Minibinder design against an archaeal sliding clamp

Target, the DNA polymerase sliding clamp of Methanothermobacter thermautotrophicus: MFKAELNDPNILRTSFDAISSIVDEVQIQLSAEGLRLDALDRSHITYVHLELKAELFDEYVCDEPERINVDTEELMKVLKRAKANDRVILSTDEGNLIIQFEGEAVRTFKIRLIDIEYETPSPPEIEYENEFEVPFQLLKDSIADIDIFSDKITFRVDEDRFIASAEGEFGDAQIEYLHGERIDKPARSIYSLDKIKEMLKADKFSETAIINLGDDMPLKLTLKMASKEGELSFLLAPRIEAEE

Starting design, a 75-residue minibinder: MTKIEKEELEELLEAIEEYKDDEEVQKLKELIENTKDEKLIEFIVFFYKFMINEAESIEDILRYLYRFVKKVFKI

The site was a largely hydrophobic surface formed by the clamp's Leu40, Ile45, Pro123, Pro124, Ile126, Pro218 and Leu235, bordered by its Asp215–Met217 loop and its C-terminal stretch, Ala237–Glu243. The binder met it with helices 3 and 4 and the loop between them. All structures and outcomes here were computed, and experiments might show something different.

1. Tyr64Trp changed a helix 4 residue that lay against target Asp216 and Ile240 and hydrogen-bonded to the Asp216 backbone. Predicted affinity rose, and the mutation was kept. Tryptophan preserved the hydrogen bond and the Ile240 contact, while binder Phe46 reached target Leu40 and binder Met51 reached target Ile240. The larger ring may have seated the binder better.

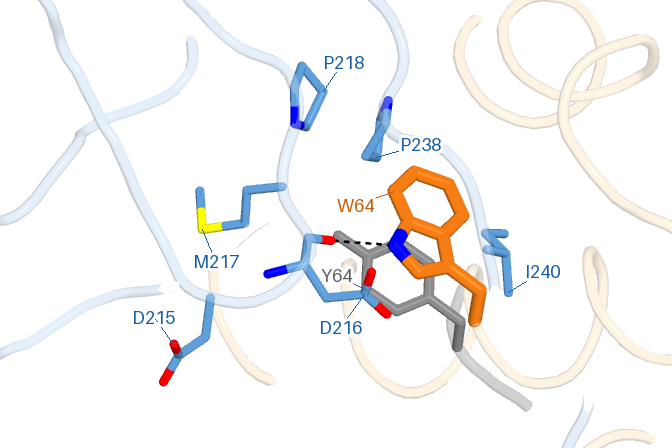
Tyr64Trp, with the old side chain in gray, the new in orange and target residues, including Asp216 and Ile240, in blue. Only one of the repeated predictions is pictured each time, with dashes for its possible hydrogen bonds; a bond that most other predictions lack is treated as absent in the text.

2. Phe46Ala+Glu54Asn altered helix 3 and the following loop. Phe46 had touched target Leu40, Pro123 and Pro124; Glu54 had touched target Ile45, with a salt bridge to Arg239 and a backbone hydrogen bond to Ile240. The pair came out far behind in the prediction and was dropped. Asn54 hydrogen-bonded to target Ser192 and Arg239, but Ala46 made almost no contact, the binder shifted, and its Phe47 lost much of its packing. Removing the ring was the likelier cause, though neither mutation was tested alone.

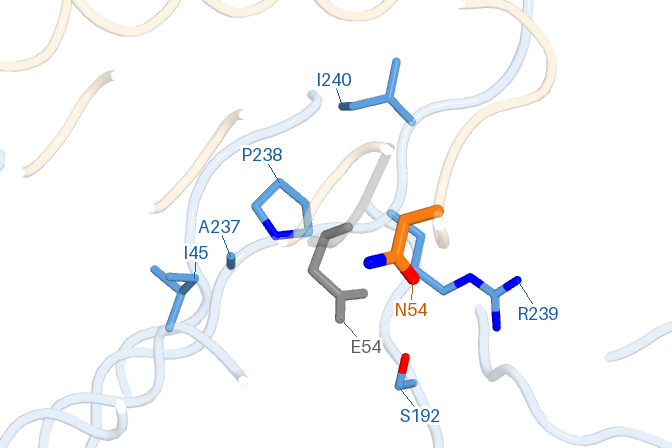
Glu54Asn with target Ser192, Arg239 and Ile240.

3. Val72Tyr enlarged a helix 4 residue that only grazed target Ile126 and Met217. Predicted binding was greatly reduced, so valine stayed. Tyrosine lay against target Ile126 and Glu127 and bonded to the Glu125 backbone, but binder Phe68 lost target Ile126 and Pro218, and binder Phe47 lost target Leu235. The added bulk probably pushed these rings out of place.

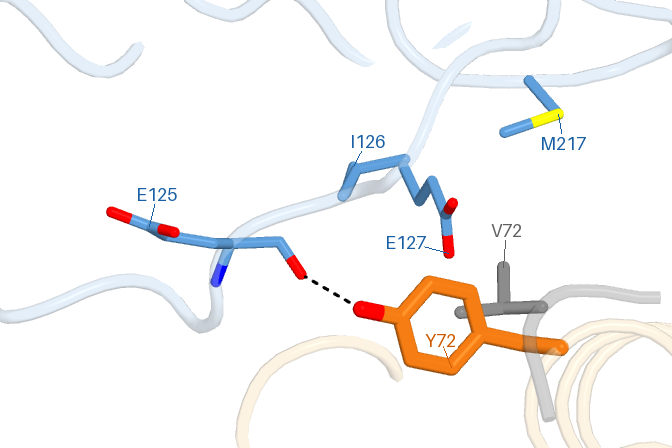
Val72Tyr with target Glu125, Ile126, Glu127 and Met217.

4. Thr2Tyr+Arg67Lys replaced an N-terminal residue without lasting target contact and a helix 4 arginine paired with target Glu243. Predicted affinity fell, and neither was kept. Lysine retained the salt bridge and Tyr2 brushed target Ser122. Elsewhere, binder Phe46 lost target Leu40, and binder Glu54 lost its bridge to target Arg239. These losses may have mattered but could not be assigned to either mutation.

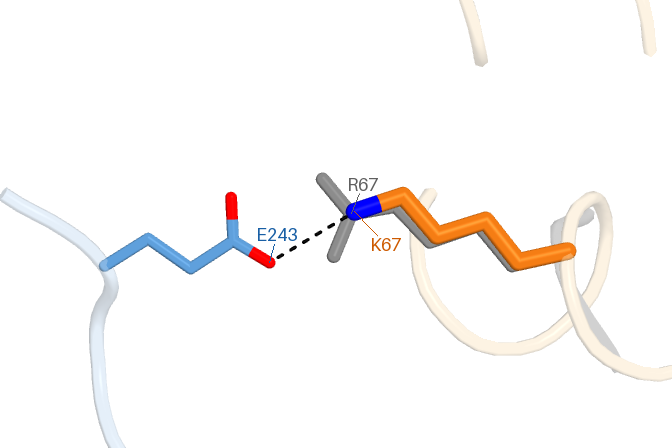
Arg67Lys with target Glu243.

5. Phe50Leu changed a helix 3 residue surrounded by target Leu40, His44, Ile45, Thr46, Pro218, Leu235, Leu236 and Ala237. It came out far behind the best design so far in the prediction and was discarded. Leucine reached only target Ile45 and Ala237, and binder Asn53 lost its hydrogen bond to target Ser43. Although hydrophobic, leucine was apparently unable to fill the pocket as the broad, flat ring had.

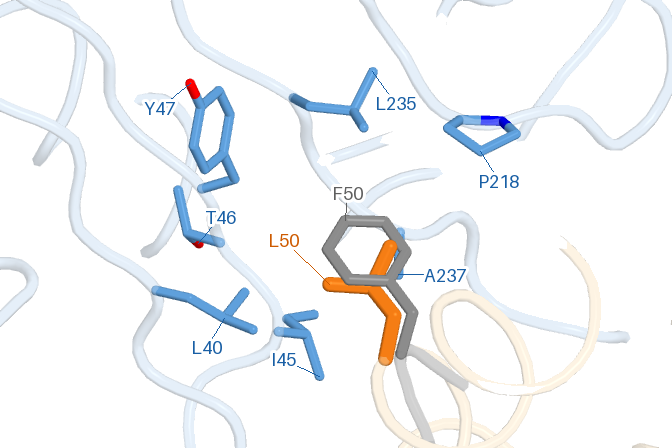
Phe50Leu with target Leu40, Ile45, Leu235 and Ala237.

6. Glu33Leu+Glu54Gln removed a helix 2 charge that made no regular target contact and the loop charge paired with target Arg239. Predicted binding was improved, and both were carried forward. Gln54 gave up the salt bridge but lay along target Ala237 and Arg239 and hydrogen-bonded to the Ala237 and Pro238 backbones. Unlike a carboxylate, an amide can donate hydrogen bonds to backbone carbonyls, which plausibly helped. Leu33 stayed off the interface, though an indirect contribution remained possible.

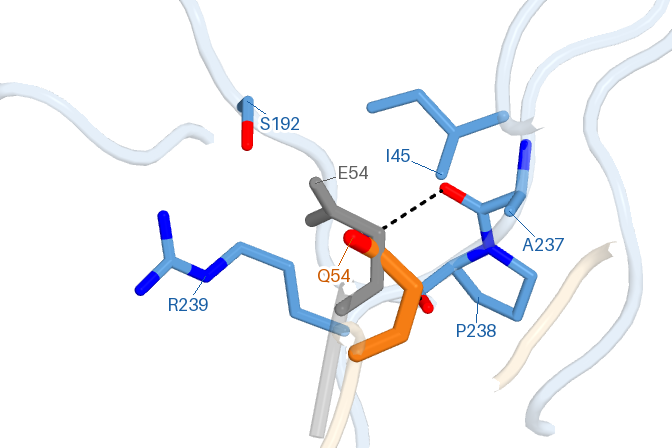
Glu54Gln with target Ala237, Pro238 and Arg239.

7. Arg63Tyr+Arg67Gly replaced two helix 4 arginines, the first just reaching target Glu243 and the second forming a salt bridge with it. Predicted affinity fell, and the arginines were retained. Neither new residue held a target contact, and binder Lys71 lost its bond to the backbone of target Asp215. The missing charge pair may have been responsible, as may glycine's tendency to weaken helices.

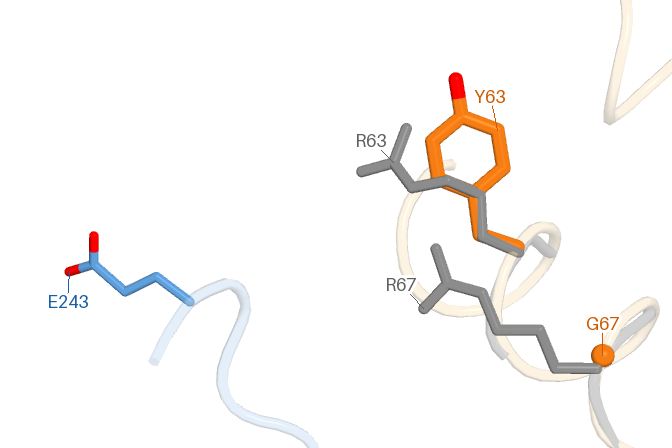
Arg63Tyr+Arg67Gly with target Glu243.

8. Asp60Val changed a helix 4 residue in marginal contact with target Ala242 and Glu243. Predicted binding was essentially unchanged, and the mutation was not adopted. Valine rested on target Ile240 and Ala242 while binder Ala55 lost Ile240, suggesting an even trade.

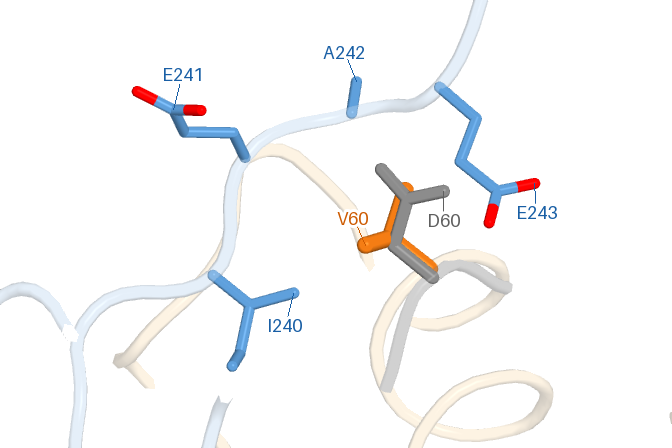
Asp60Val with target Ile240 through Glu243.

9. Gln54Leu+Ala55Asp altered the loop, where Gln54 bonded to the target's C-terminal backbone and Ala55 touched target Ile240. Predicted affinity stayed about level, and the pair was set aside. Leu54 touched target Ile45 and Ala237 without the glutamine's hydrogen bonds. The Asp55 backbone bonded to target Arg239, and binder Asn53 regained its bond to target Ser43, perhaps making up the difference.

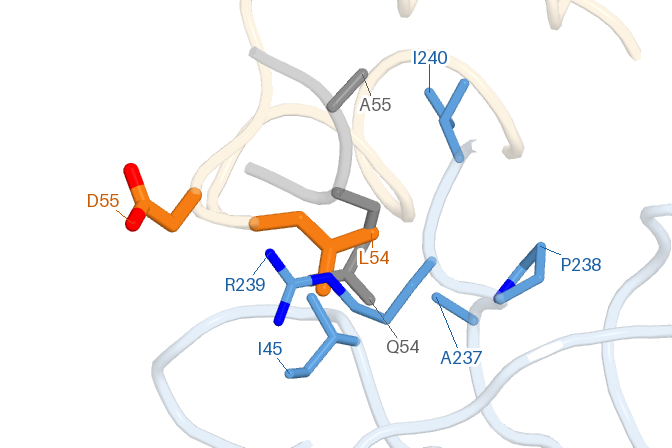
Gln54Leu+Ala55Asp with target Ile45, Ala237, Arg239 and Ile240.

10. Phe46Ile+Phe50Met exchanged the helix 3 rings that covered target Pro123 and Pro124 and occupied the pocket around target Leu40. Predicted binding was reduced, so both phenylalanines remained. Ile46 touched target Pro121 instead. Met50 kept part of the pocket but missed target Pro218, Leu235 and Leu236. Either loss of coverage could have explained the result.

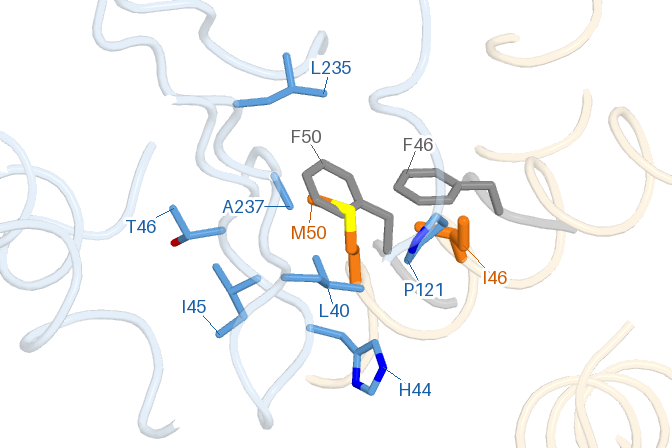
Phe46Ile+Phe50Met with target Leu40, Ile45, Pro121 and Leu235.

11. Ile4Arg+Trp64Tyr changed a helix 1 residue that skimmed target Glu119 and restored the original residue beside target Asp216 and Ile240. This variant came out behind in the prediction and was dropped. Arg4 formed a salt bridge with target Glu119 and Tyr64 kept the bond to target Asp216, but binder Met51 and Phe68 lost target Ile240 and Ile126, respectively. Together with step 1, this pointed to the loss of tryptophan as the likely cause.

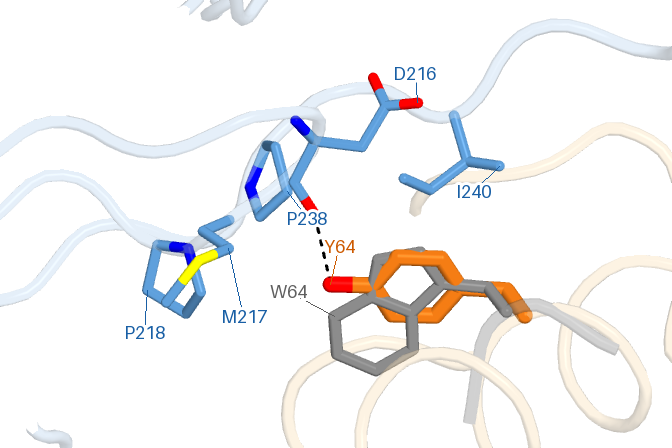
Trp64Tyr with target Asp216, Pro238 and Ile240.

12. Gln54Tyr replaced the loop residue bonded to the backbones of target Ala237, Pro238 and Ile240. Predicted affinity fell slightly, and glutamine stayed. The ring spread over target Ile45, Ser192 and Ala237–Arg239 and bonded to the Ser192 backbone, which seemed nearly to compensate for the lost hydrogen bonds.

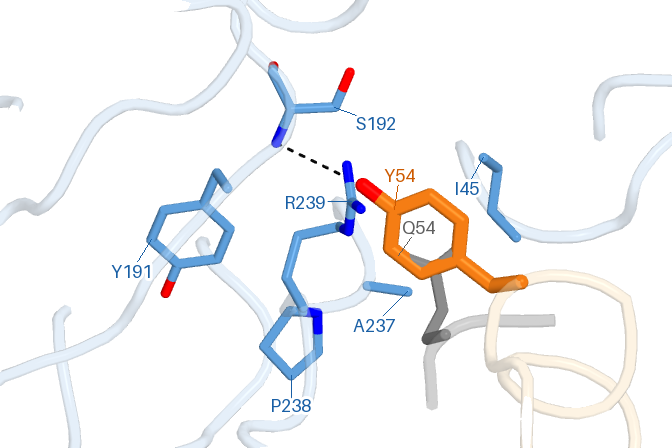
Gln54Tyr with target Ile45, Ser192 and Arg239.

13. Asp60Ala shortened the helix 4 residue at the edge of target Ala242 and Glu243. Predicted binding was reduced, and the best design so far kept aspartate. Alanine had no persistent contact, and binder Met51 lost target Ala237. These small changes did not clearly explain the decline.

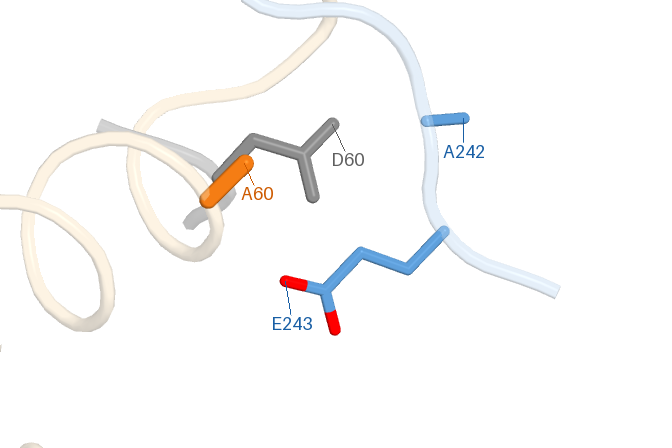
Asp60Ala with target Ala242 and Glu243.

14. Ile4Ser+Phe46Val shrank the helix 1 residue near target Glu119 and the helix 3 residue on target Pro123 and Pro124. Predicted affinity fell sharply, and both were discarded. Ser4 remained as peripheral as isoleucine had been, whereas Val46 lost hold of the target. As in steps 2 and 10, removal of Phe46 was a likely cause but was not isolated.

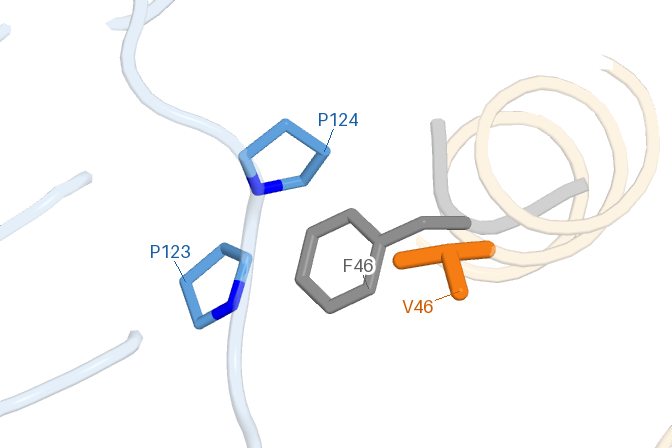
Phe46Val with target Pro123 and Pro124.

15. Met51Ser+Asp60Ala trimmed a helix 3 residue lying against target Ala237, Pro238 and Ile240, along with the aspartate near target Ala242 and Glu243. The pair came out ahead in the prediction and was kept. Both new residues touched the target only lightly. Binder Phe43, Phe50 and Asn53 gained target Ile126, Thr46 and Ser43, respectively, although Phe50 lost target Pro218 and binder Gln54 lost its bond to target Pro238. Since Asp60Ala alone had been unfavorable, Ser51 appeared to supply the benefit, at least alongside Ala60, perhaps by giving helix 3 room to settle.

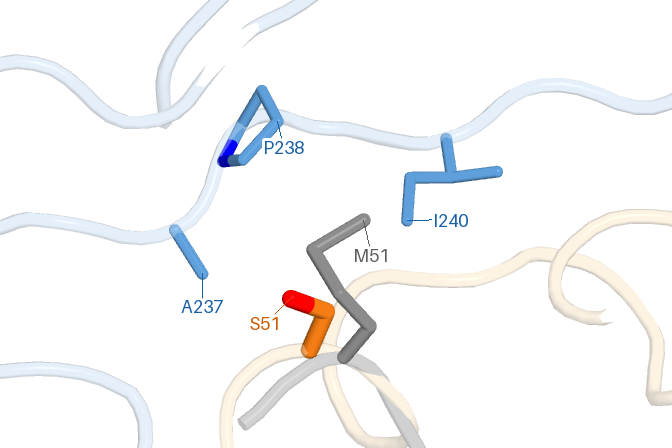
Met51Ser with target Ala237, Pro238 and Ile240.

The best design overall came from step 15 and carried Glu33Leu+Met51Ser+Glu54Gln+Asp60Ala+Tyr64Trp. It came out far ahead of the start in the prediction, with a confidently modelled interface.

Final design: MTKIEKEELEELLEAIEEYKDDEEVQKLKELILNTKDEKLIEFIVFFYKFSINQAESIEAILRWLYRFVKKVFKI

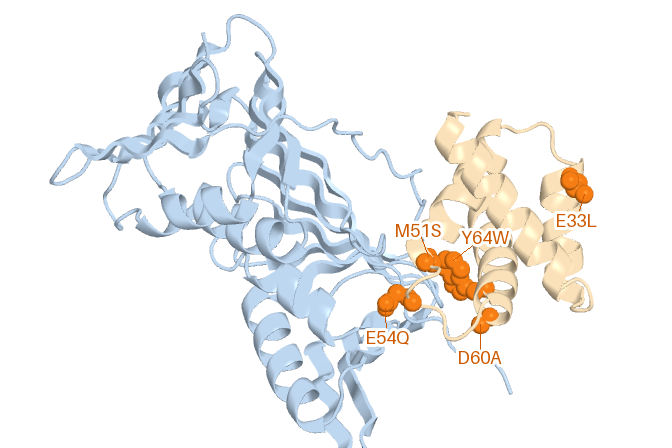
The final complex, with the target in pale blue, the binder in pale orange and side chains that differ from the start as orange spheres.

The predictions favored an aromatic binder face. Phe50 filled the pocket around target Leu40 and Leu235, Phe46 covered target Pro123 and Pro124, and Phe43, Phe47 and Phe68 gathered around target Ile126. At binder position 64, tryptophan was preferred to tyrosine.

Around that core, the favored design used polar contacts: binder Asn53 and Lys71 with the target backbone, binder Arg67 with target Glu243, and the binder's loop backbone with target Ile240. Glutamine suited position 54, although leucine with Asp55 did about as well. A small serine was favored at position 51 when paired with Ala60.

The predictions argued against smaller, nonaromatic residues at binder positions 46 and 50, a bulky ring at 72, removing both Arg63 and Arg67, and introducing Ala60 alone. New hydrogen bonds or salt bridges at the rim did not rescue variants that had lost substantial aromatic packing.